An antibody against this site on an Imm1 family immunity protein from Xanthomonas faces a mixed chemical problem. Acidic loops lie beside strands and helices bearing hydrophobic, aromatic and basic side chains, and the binder must cover the greasy parts without burying a charge that has no partner. All structures and binding effects described here come from a structure prediction model, not from experiments.

Target sequence: MQGNMIKAIEEVRQGAFAKSFDFDVESLDQCLDAVRRMNGGDRTLISFSVDGLSIMVGGGDGQYVVTMESDELIVNVVNSSASGDEFVEITVGGQACEYPDIYVVGLDQVEAALRHRIFNEEGQDVEYEVIPK

Starting antibody Fv: VH: DVQLQESGPSLVKPSQTLSLTCSVTGDSKSRVYQSWIRKFPGNRLEYMGYVRGSKRPYYNPSLKSRISITRDTSKNQYYLDLNSVTTEDTATYYCANINSGYWGQGTLVTVSA VL: DIVLTQSPATLSVTPGNSVSLSCRASQSIGDFLHWYQQKSHESPRLLIKYGFLLESGIPSRFSGSGSGTDFTLSINSVETEDFGMYFCQQSYHELYTFGGGTKLEIK

Numbering runs sequentially along each chain. Antibody residues are marked VH or VL, and unmarked residues belong to the target.

The first variant combines VH V32A with VL E55H. VH Val32 rests against Ile102, while VL Glu55 has no stable contact. Predicted affinity rises, and this becomes the best design so far. VH Ala32 forms a backbone-to-backbone hydrogen bond with Ala82, and VL His55 grazes Asp125. VL Asp31 gains a hydrogen bond to His116, while VL Tyr50 loses contact with Val126. The smaller alanine may let the backbones approach, and removing a glutamate may ease repulsion near Asp125, but the two effects cannot be separated.

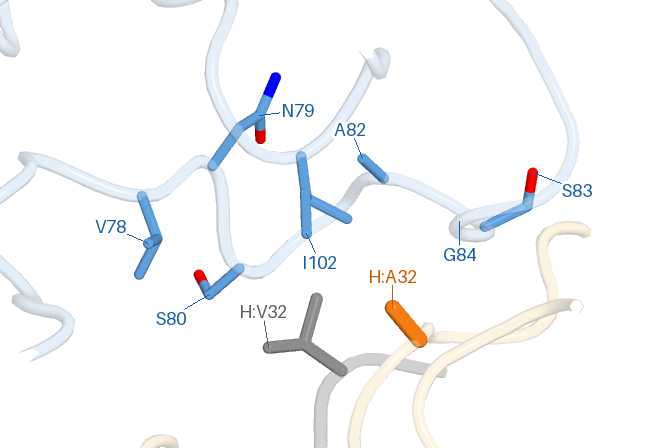
VH V32A near Ala82 and Ile102, with the old side chain gray, the new one orange and target residues blue. Only one of the repeated predictions is pictured each time, with dashes for its possible hydrogen bonds; the text counts only contacts that most of the models share.

Building on that design, the next variant makes VH Y33H, VL Y50D and VL Y92F. VH Tyr33 brushes Val78, Ile102 and Glu129, and VL Tyr92 lies against Leu73. VL Tyr50 sits against His116, Glu127 and Tyr128 and hydrogen-bonds to the Tyr128 backbone. Predicted affinity falls sharply, and the model finds no reliable placement for the antibody. Trading a well-seated ring for a carboxylate beside Glu127 is a plausible cause.

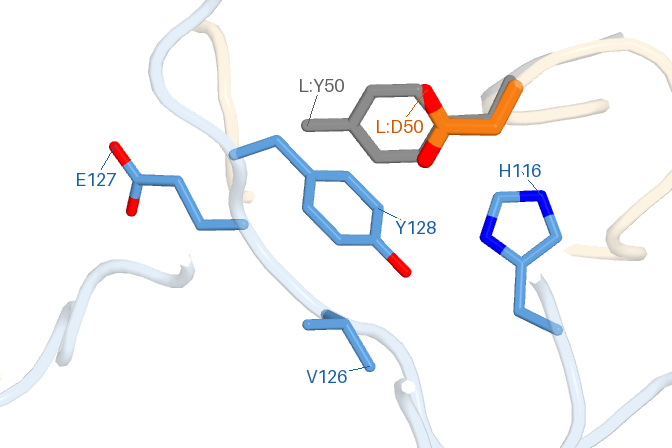
VL Y50D with His116, Glu127 and Tyr128.

VH R31E reverses the charge of a residue hydrogen-bonded to the Ser80 backbone, and VL Y50Q replaces the ring beside Tyr128. The calculation strongly disfavors the pair and yields no trustworthy complex. Glutamine lacks tyrosine's broad face, and glutamate may be unwelcome on this acidic target.

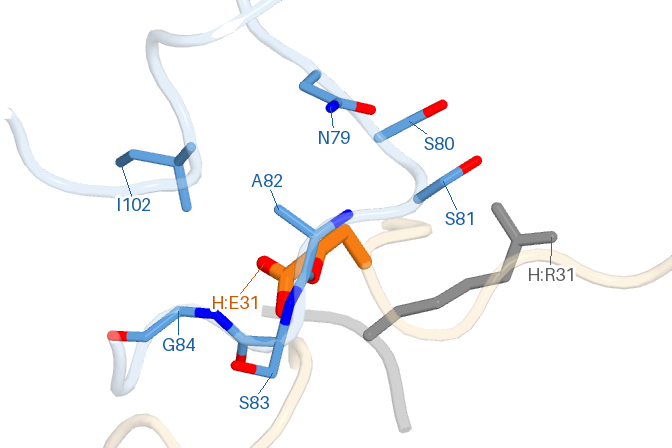
VH R31E with Ser80, Ser81 and Ala82.

VH G53Y, VL F52S and VL H55N come next. VH Gly53 skims Ser83, Gly84 and Asp85; VL Phe52 lies across His116, Asn120, Glu121 and Glu122; and VL His55 is near Asp125. Predicted binding is greatly reduced, with the docking left uncertain. Tyrosine may crowd the loop at Gly84, while serine gives up a wide aromatic contact.

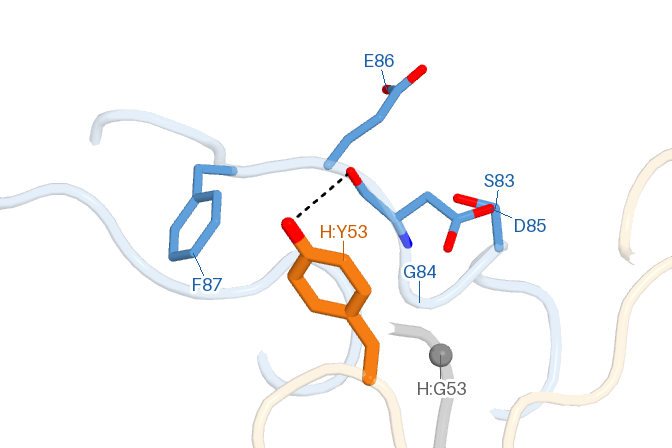
VH G53Y with Ser83, Gly84 and Asp85.

Another variant carries VH S30V, VL L53K and VL S91L. VH Ser30 lightly meets Ser81 through Ser83, VL Leu53 leans on His116 and Glu122, and VL Ser91 just reaches Val130. Predicted binding is essentially unchanged, so the best design so far stands. VH Val30 and VL Leu91 remain marginal, and VL Lys53 keeps only His116. New contacts with Ser81 and Ser83 may offset the loss of the hydrogen bond from VL Lys49 to the Val126 backbone.

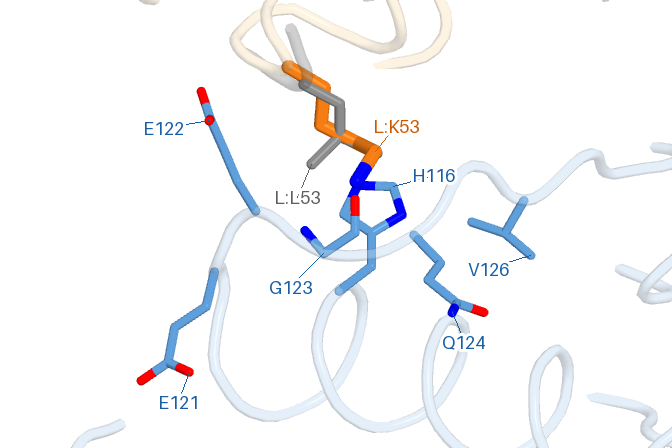
VL L53K with His116 and Glu122.

VH S54L, VL D31L and VL Y50W each alter a hydrogen-bonding residue. VH Ser54 bonds with Gly84 and Asp85, VL Asp31 bonds to His116 and forms a salt bridge with Arg117, and VL Tyr50 bonds to Tyr128. Predicted affinity drops steeply, and no dependable binding mode emerges. The leucine side chains cannot hydrogen-bond, and tryptophan, although aromatic, has a different shape and no hydroxyl.

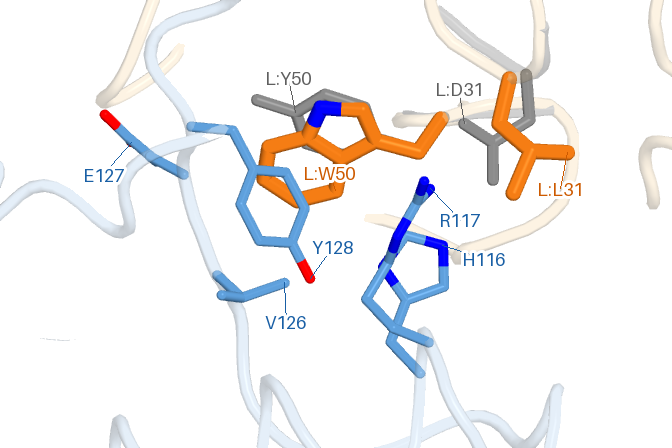
VL Y50W and D31L, overlaid on the earlier design's pose, with His116, Arg117 and Tyr128.

VL L53E and L54K put charges at neighboring positions. VL Leu53 contacts His116 and Glu122, while VL Leu54 is at the fringe of Glu122 and Asp125. Predicted binding is reduced. VL Lys54 gains a salt bridge with Glu122, but VL Glu53 sits against that same acid as well as His116, and VL Lys49 loses its bond to Val126. Repulsion may outweigh the new ion pair.

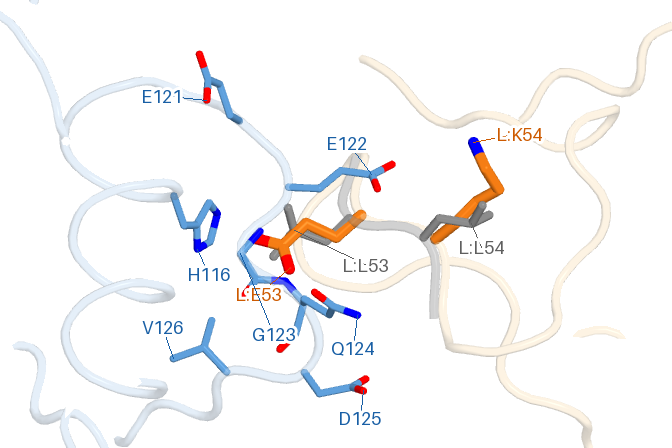
VL L53E and L54K with His116, Glu122 and Asp125.

The following variant joins VH G53Q, VH N99R and VL H55N. The original residues lie, respectively, near Gly84, against Glu127 and near Asp125. It is heavily disfavored by the calculation, which cannot settle on a complex. Arginine might seem to suit Glu127, but it or the glutamine may need more room than is available.

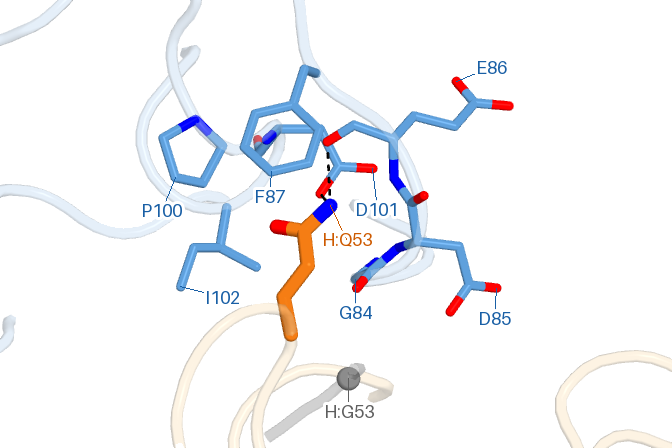
VH G53Q with Gly84, Asp85 and Glu86.

VL Y50T shortens the residue bonded to Tyr128, and VL L54I reshapes the one bordering Glu122 and Asp125. Predicted affinity falls a long way. VL Ile54 settles against Glu122, and VL Thr50 still meets His116 and Tyr128, but its position loses the Glu127 contact and the hydrogen bond, probably for lack of reach. VH Ser54 also loses its backbone-to-backbone bond with Gly84.

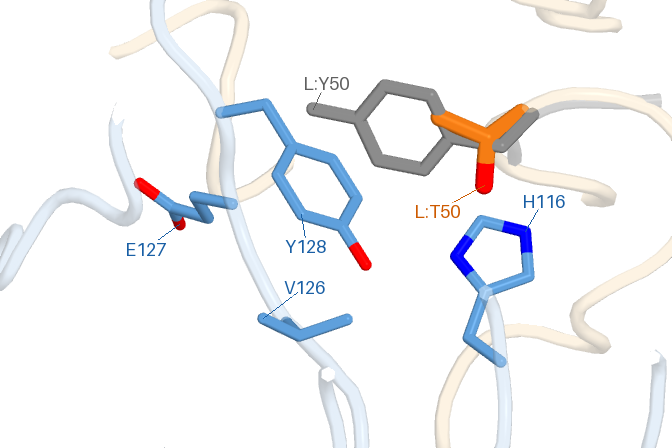
VL Y50T with His116, Glu127 and Tyr128.

VH G53S adds a small side chain near Gly84, while VL D31Y replaces the partner of His116 and Arg117. Predicted binding is much reduced, and the antibody's position becomes unreliable. Tyrosine cannot make the salt bridge, and even serine may be too much where glycine sat.

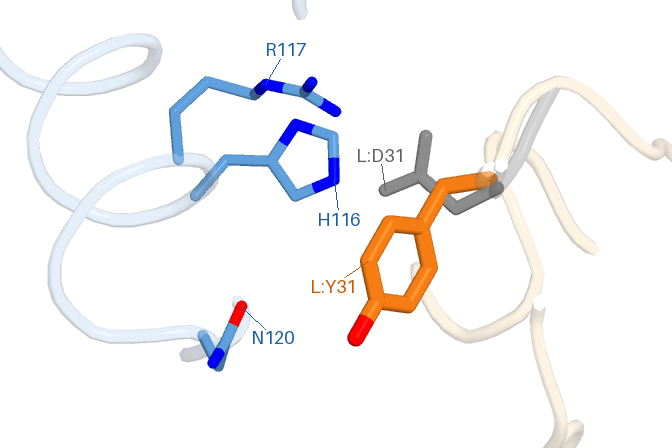
VL D31Y, overlaid on the earlier design's pose, with His116, Arg117 and Asn120.

VL Y50I puts an aliphatic group in place of the ring beside Tyr128, and VL S56G trims a residue grazing Asp125. The calculation disfavors this variant by a wide margin. VL Gly56 stays peripheral, while VL Ile50, like threonine, meets His116 and Tyr128 without the hydrogen bond. VL Asp31 loses His116 and VL Phe52 loses Glu122. Hydrophobic bulk alone appears insufficient here.

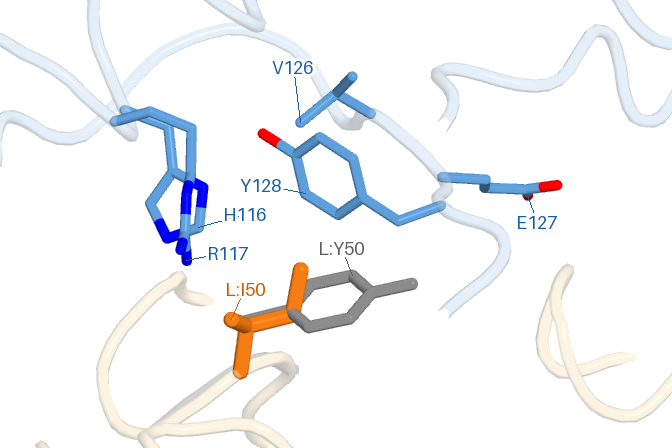
VL Y50I with His116, Glu127 and Tyr128.

VL S56T, S91D and Y92L change residues that lie, in turn, near Asp125, near Val130 and against Leu73. Predicted affinity declines sharply. VL Thr56 bonds to Asp125 and VL Leu92 contacts Leu73 and Val130, yet VL Asp91 finds no lasting partner, VL Phe32 loses Val75 and VL Asp31 loses His116. An unpaired charge beside the hydrophobic patch is the likeliest culprit.

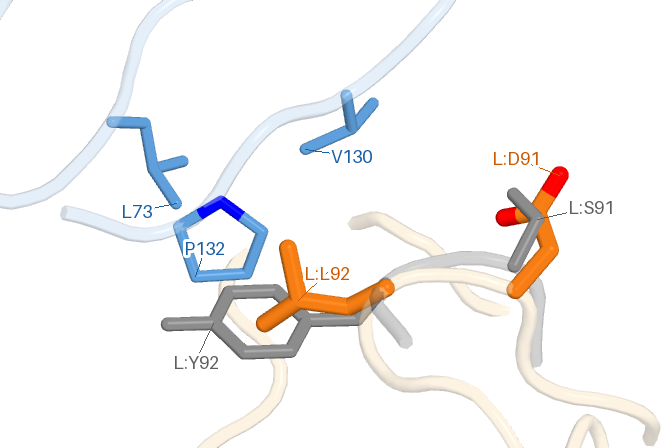
VL Y92L and S91D with Leu73, Val130 and Pro132.

VL K49H and Y50M alter the two residues bonded to the backbone at Val126 and Tyr128; the framework lysine also forms a salt bridge with Glu127. Predicted binding is severely reduced, with no credible docked structure. Histidine is shorter and mostly neutral, and methionine has neither ring nor hydroxyl, so both anchors are probably compromised.

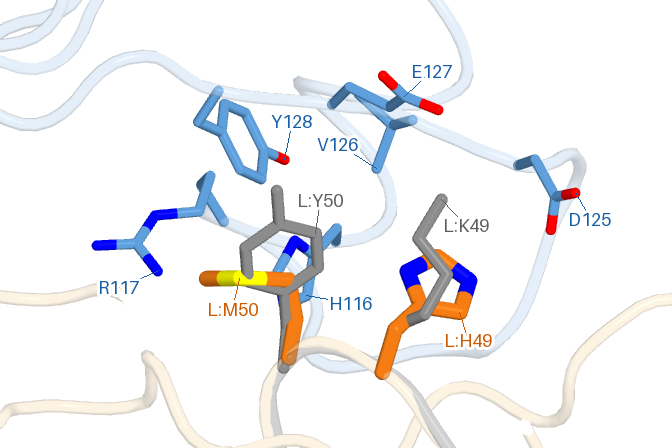
VL Y50M and K49H, overlaid on the earlier design's pose, with Val126, Glu127 and Tyr128.

VH P57R and VL G30Y replace residues with no persistent target contact, and VL Y92V shrinks the side chain against Leu73. Predicted binding is improved, making this the best design so far. VL Tyr30 now lies against Glu72 and Leu73, VL Val92 lightly meets Leu73, Val130 and Pro132, and VH Arg57 stays out of contact. New hydrogen bonds join VH Arg31 to Ser80 and VH Ser54 to Asp85. Lost are the VH Ser54 backbone pairing with Gly84, the VH Arg71 salt bridge with Asp85 and the VL Asp31 bond to His116. The new ring may cover the patch better with valine making room, though no substitution is tested alone.

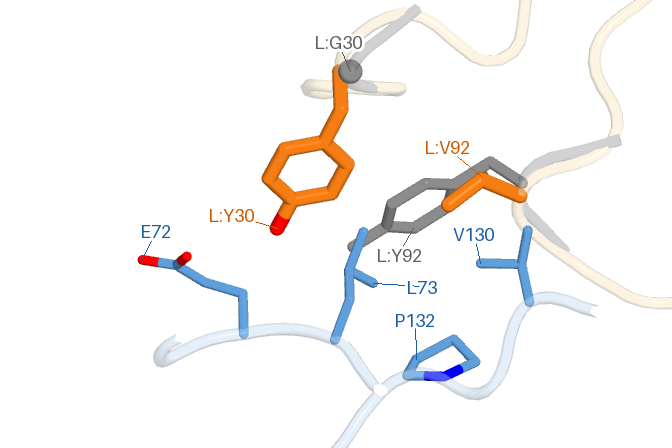
VL Y92V and G30Y with Glu72, Leu73, Val130 and Pro132.

On this new background, VL F32Y adds a hydroxyl to the ring covering Leu73, Val75 and Val130, and VL Y50F removes one from the ring bonded to Tyr128. Predicted affinity falls. VL Tyr32 bonds to Arg117 but leaves Val75. VL Phe50 keeps His116 and Tyr128 without the hydrogen bond or the Glu127 contact, and VL Phe52 slips off Glu121 and Glu122. The hydroxyl seems more useful at VL position 50.

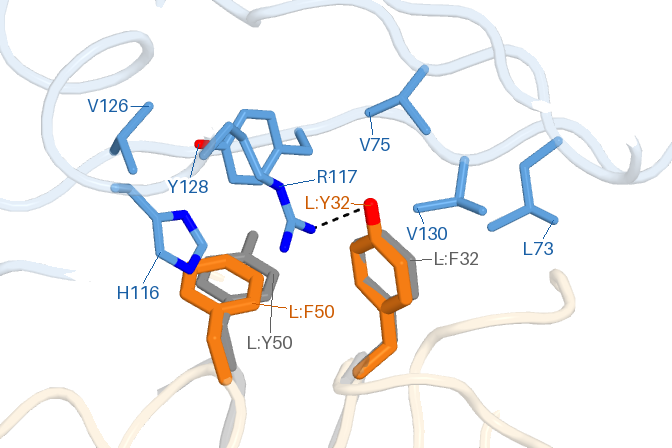
VL F32Y and Y50F with Leu73, Val75, Arg117 and Tyr128.

VL F32L and F52P replace the rings over the Leu73 patch and the Asn120 loop. The calculation strongly disfavors them. VL Leu32 retains only Val130, and VL Pro52 merely brushes His116 and Glu122. New hydrogen bonds to Glu72 and Asp125 apparently cannot repay the lost aromatic surface.

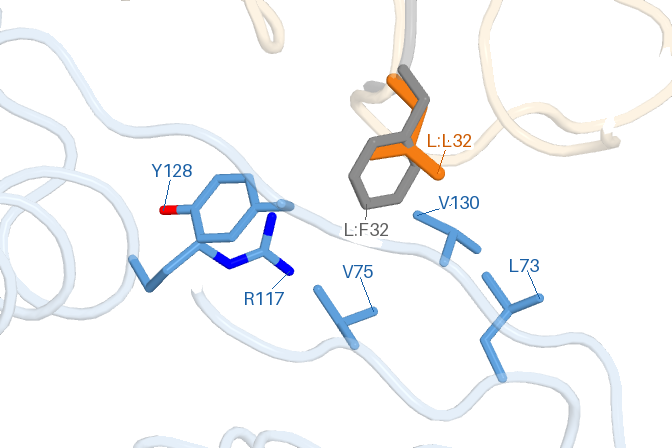
VL F32L with Leu73, Val75 and Val130.

VH Y33K changes a residue skimming Val78, Ile102 and Glu129, and VL D31L changes the salt-bridge partner of Arg117. Predicted binding is reduced. VH Lys33 makes no stable contact, and VL Leu31 lies against His116 and Arg117 without pairing the charge. VH contacts also shift: VH Arg52 gains a salt bridge with Glu127 but leaves Ile102, and hydrogen bonds to Ser80 and Ala82 disappear. Either the lost ion pair or this rearrangement could explain the decline.

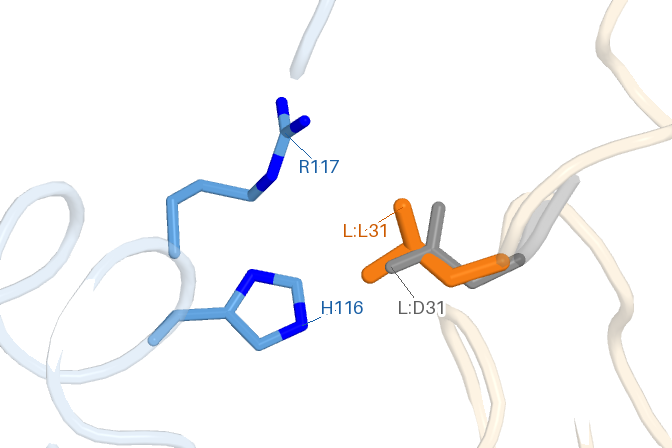
VL D31L with His116 and Arg117.

The best design overall carries VH V32A and P57R with VL G30Y, E55H and Y92V. Its predicted binding is far better than that of the starting antibody, and its interface is modelled with confidence.

Final sequences: VH: DVQLQESGPSLVKPSQTLSLTCSVTGDSKSRAYQSWIRKFPGNRLEYMGYVRGSKRRYYNPSLKSRISITRDTSKNQYYLDLNSVTTEDTATYYCANINSGYWGQGTLVTVSA VL: DIVLTQSPATLSVTPGNSVSLSCRASQSIYDFLHWYQQKSHESPRLLIKYGFLLHSGIPSRFSGSGSGTDFTLSINSVETEDFGMYFCQQSVHELYTFGGGTKLEIK

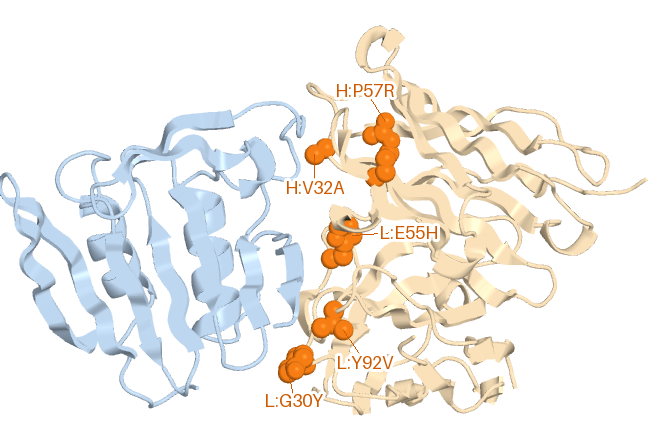
The final complex, with the target pale blue, the antibody pale orange and side chains that differ from the start shown as orange spheres.

The predictions favor aromatic cover supported by well-placed polar bonds, although substitutions always came in groups, so each preference is an inference. The clearest is tyrosine at VL 50, lying against His116 and bonding to the Tyr128 backbone; every variant replacing it is disfavored. Phenylalanines suit VL 32, over Leu73, Val75 and Val130, and VL 52, along the Asn120 loop. Tyrosine at VL 30 with valine at VL 92 extends coverage to Glu72. Around these rings, the calculation favors VL Asp31 for Arg117, VL Lys49 for the Val126 backbone and histidine at VL 55, which in the final model bonds to Asp125.

In VH, the favored design has small residues, VH Ala32, Gly53 and Ser54, along the loop from Ser80 to Asp85. VH Arg31 bonds to Ser80, VH Arg52 pairs with Glu129 and VH Ser100 bonds to Glu127. The predictions argue against adding a side chain at VH 53, placing acids beside Glu122, Glu127 or the hydrophobic patch, and giving up a well-seated ring even when new hydrogen bonds appear elsewhere.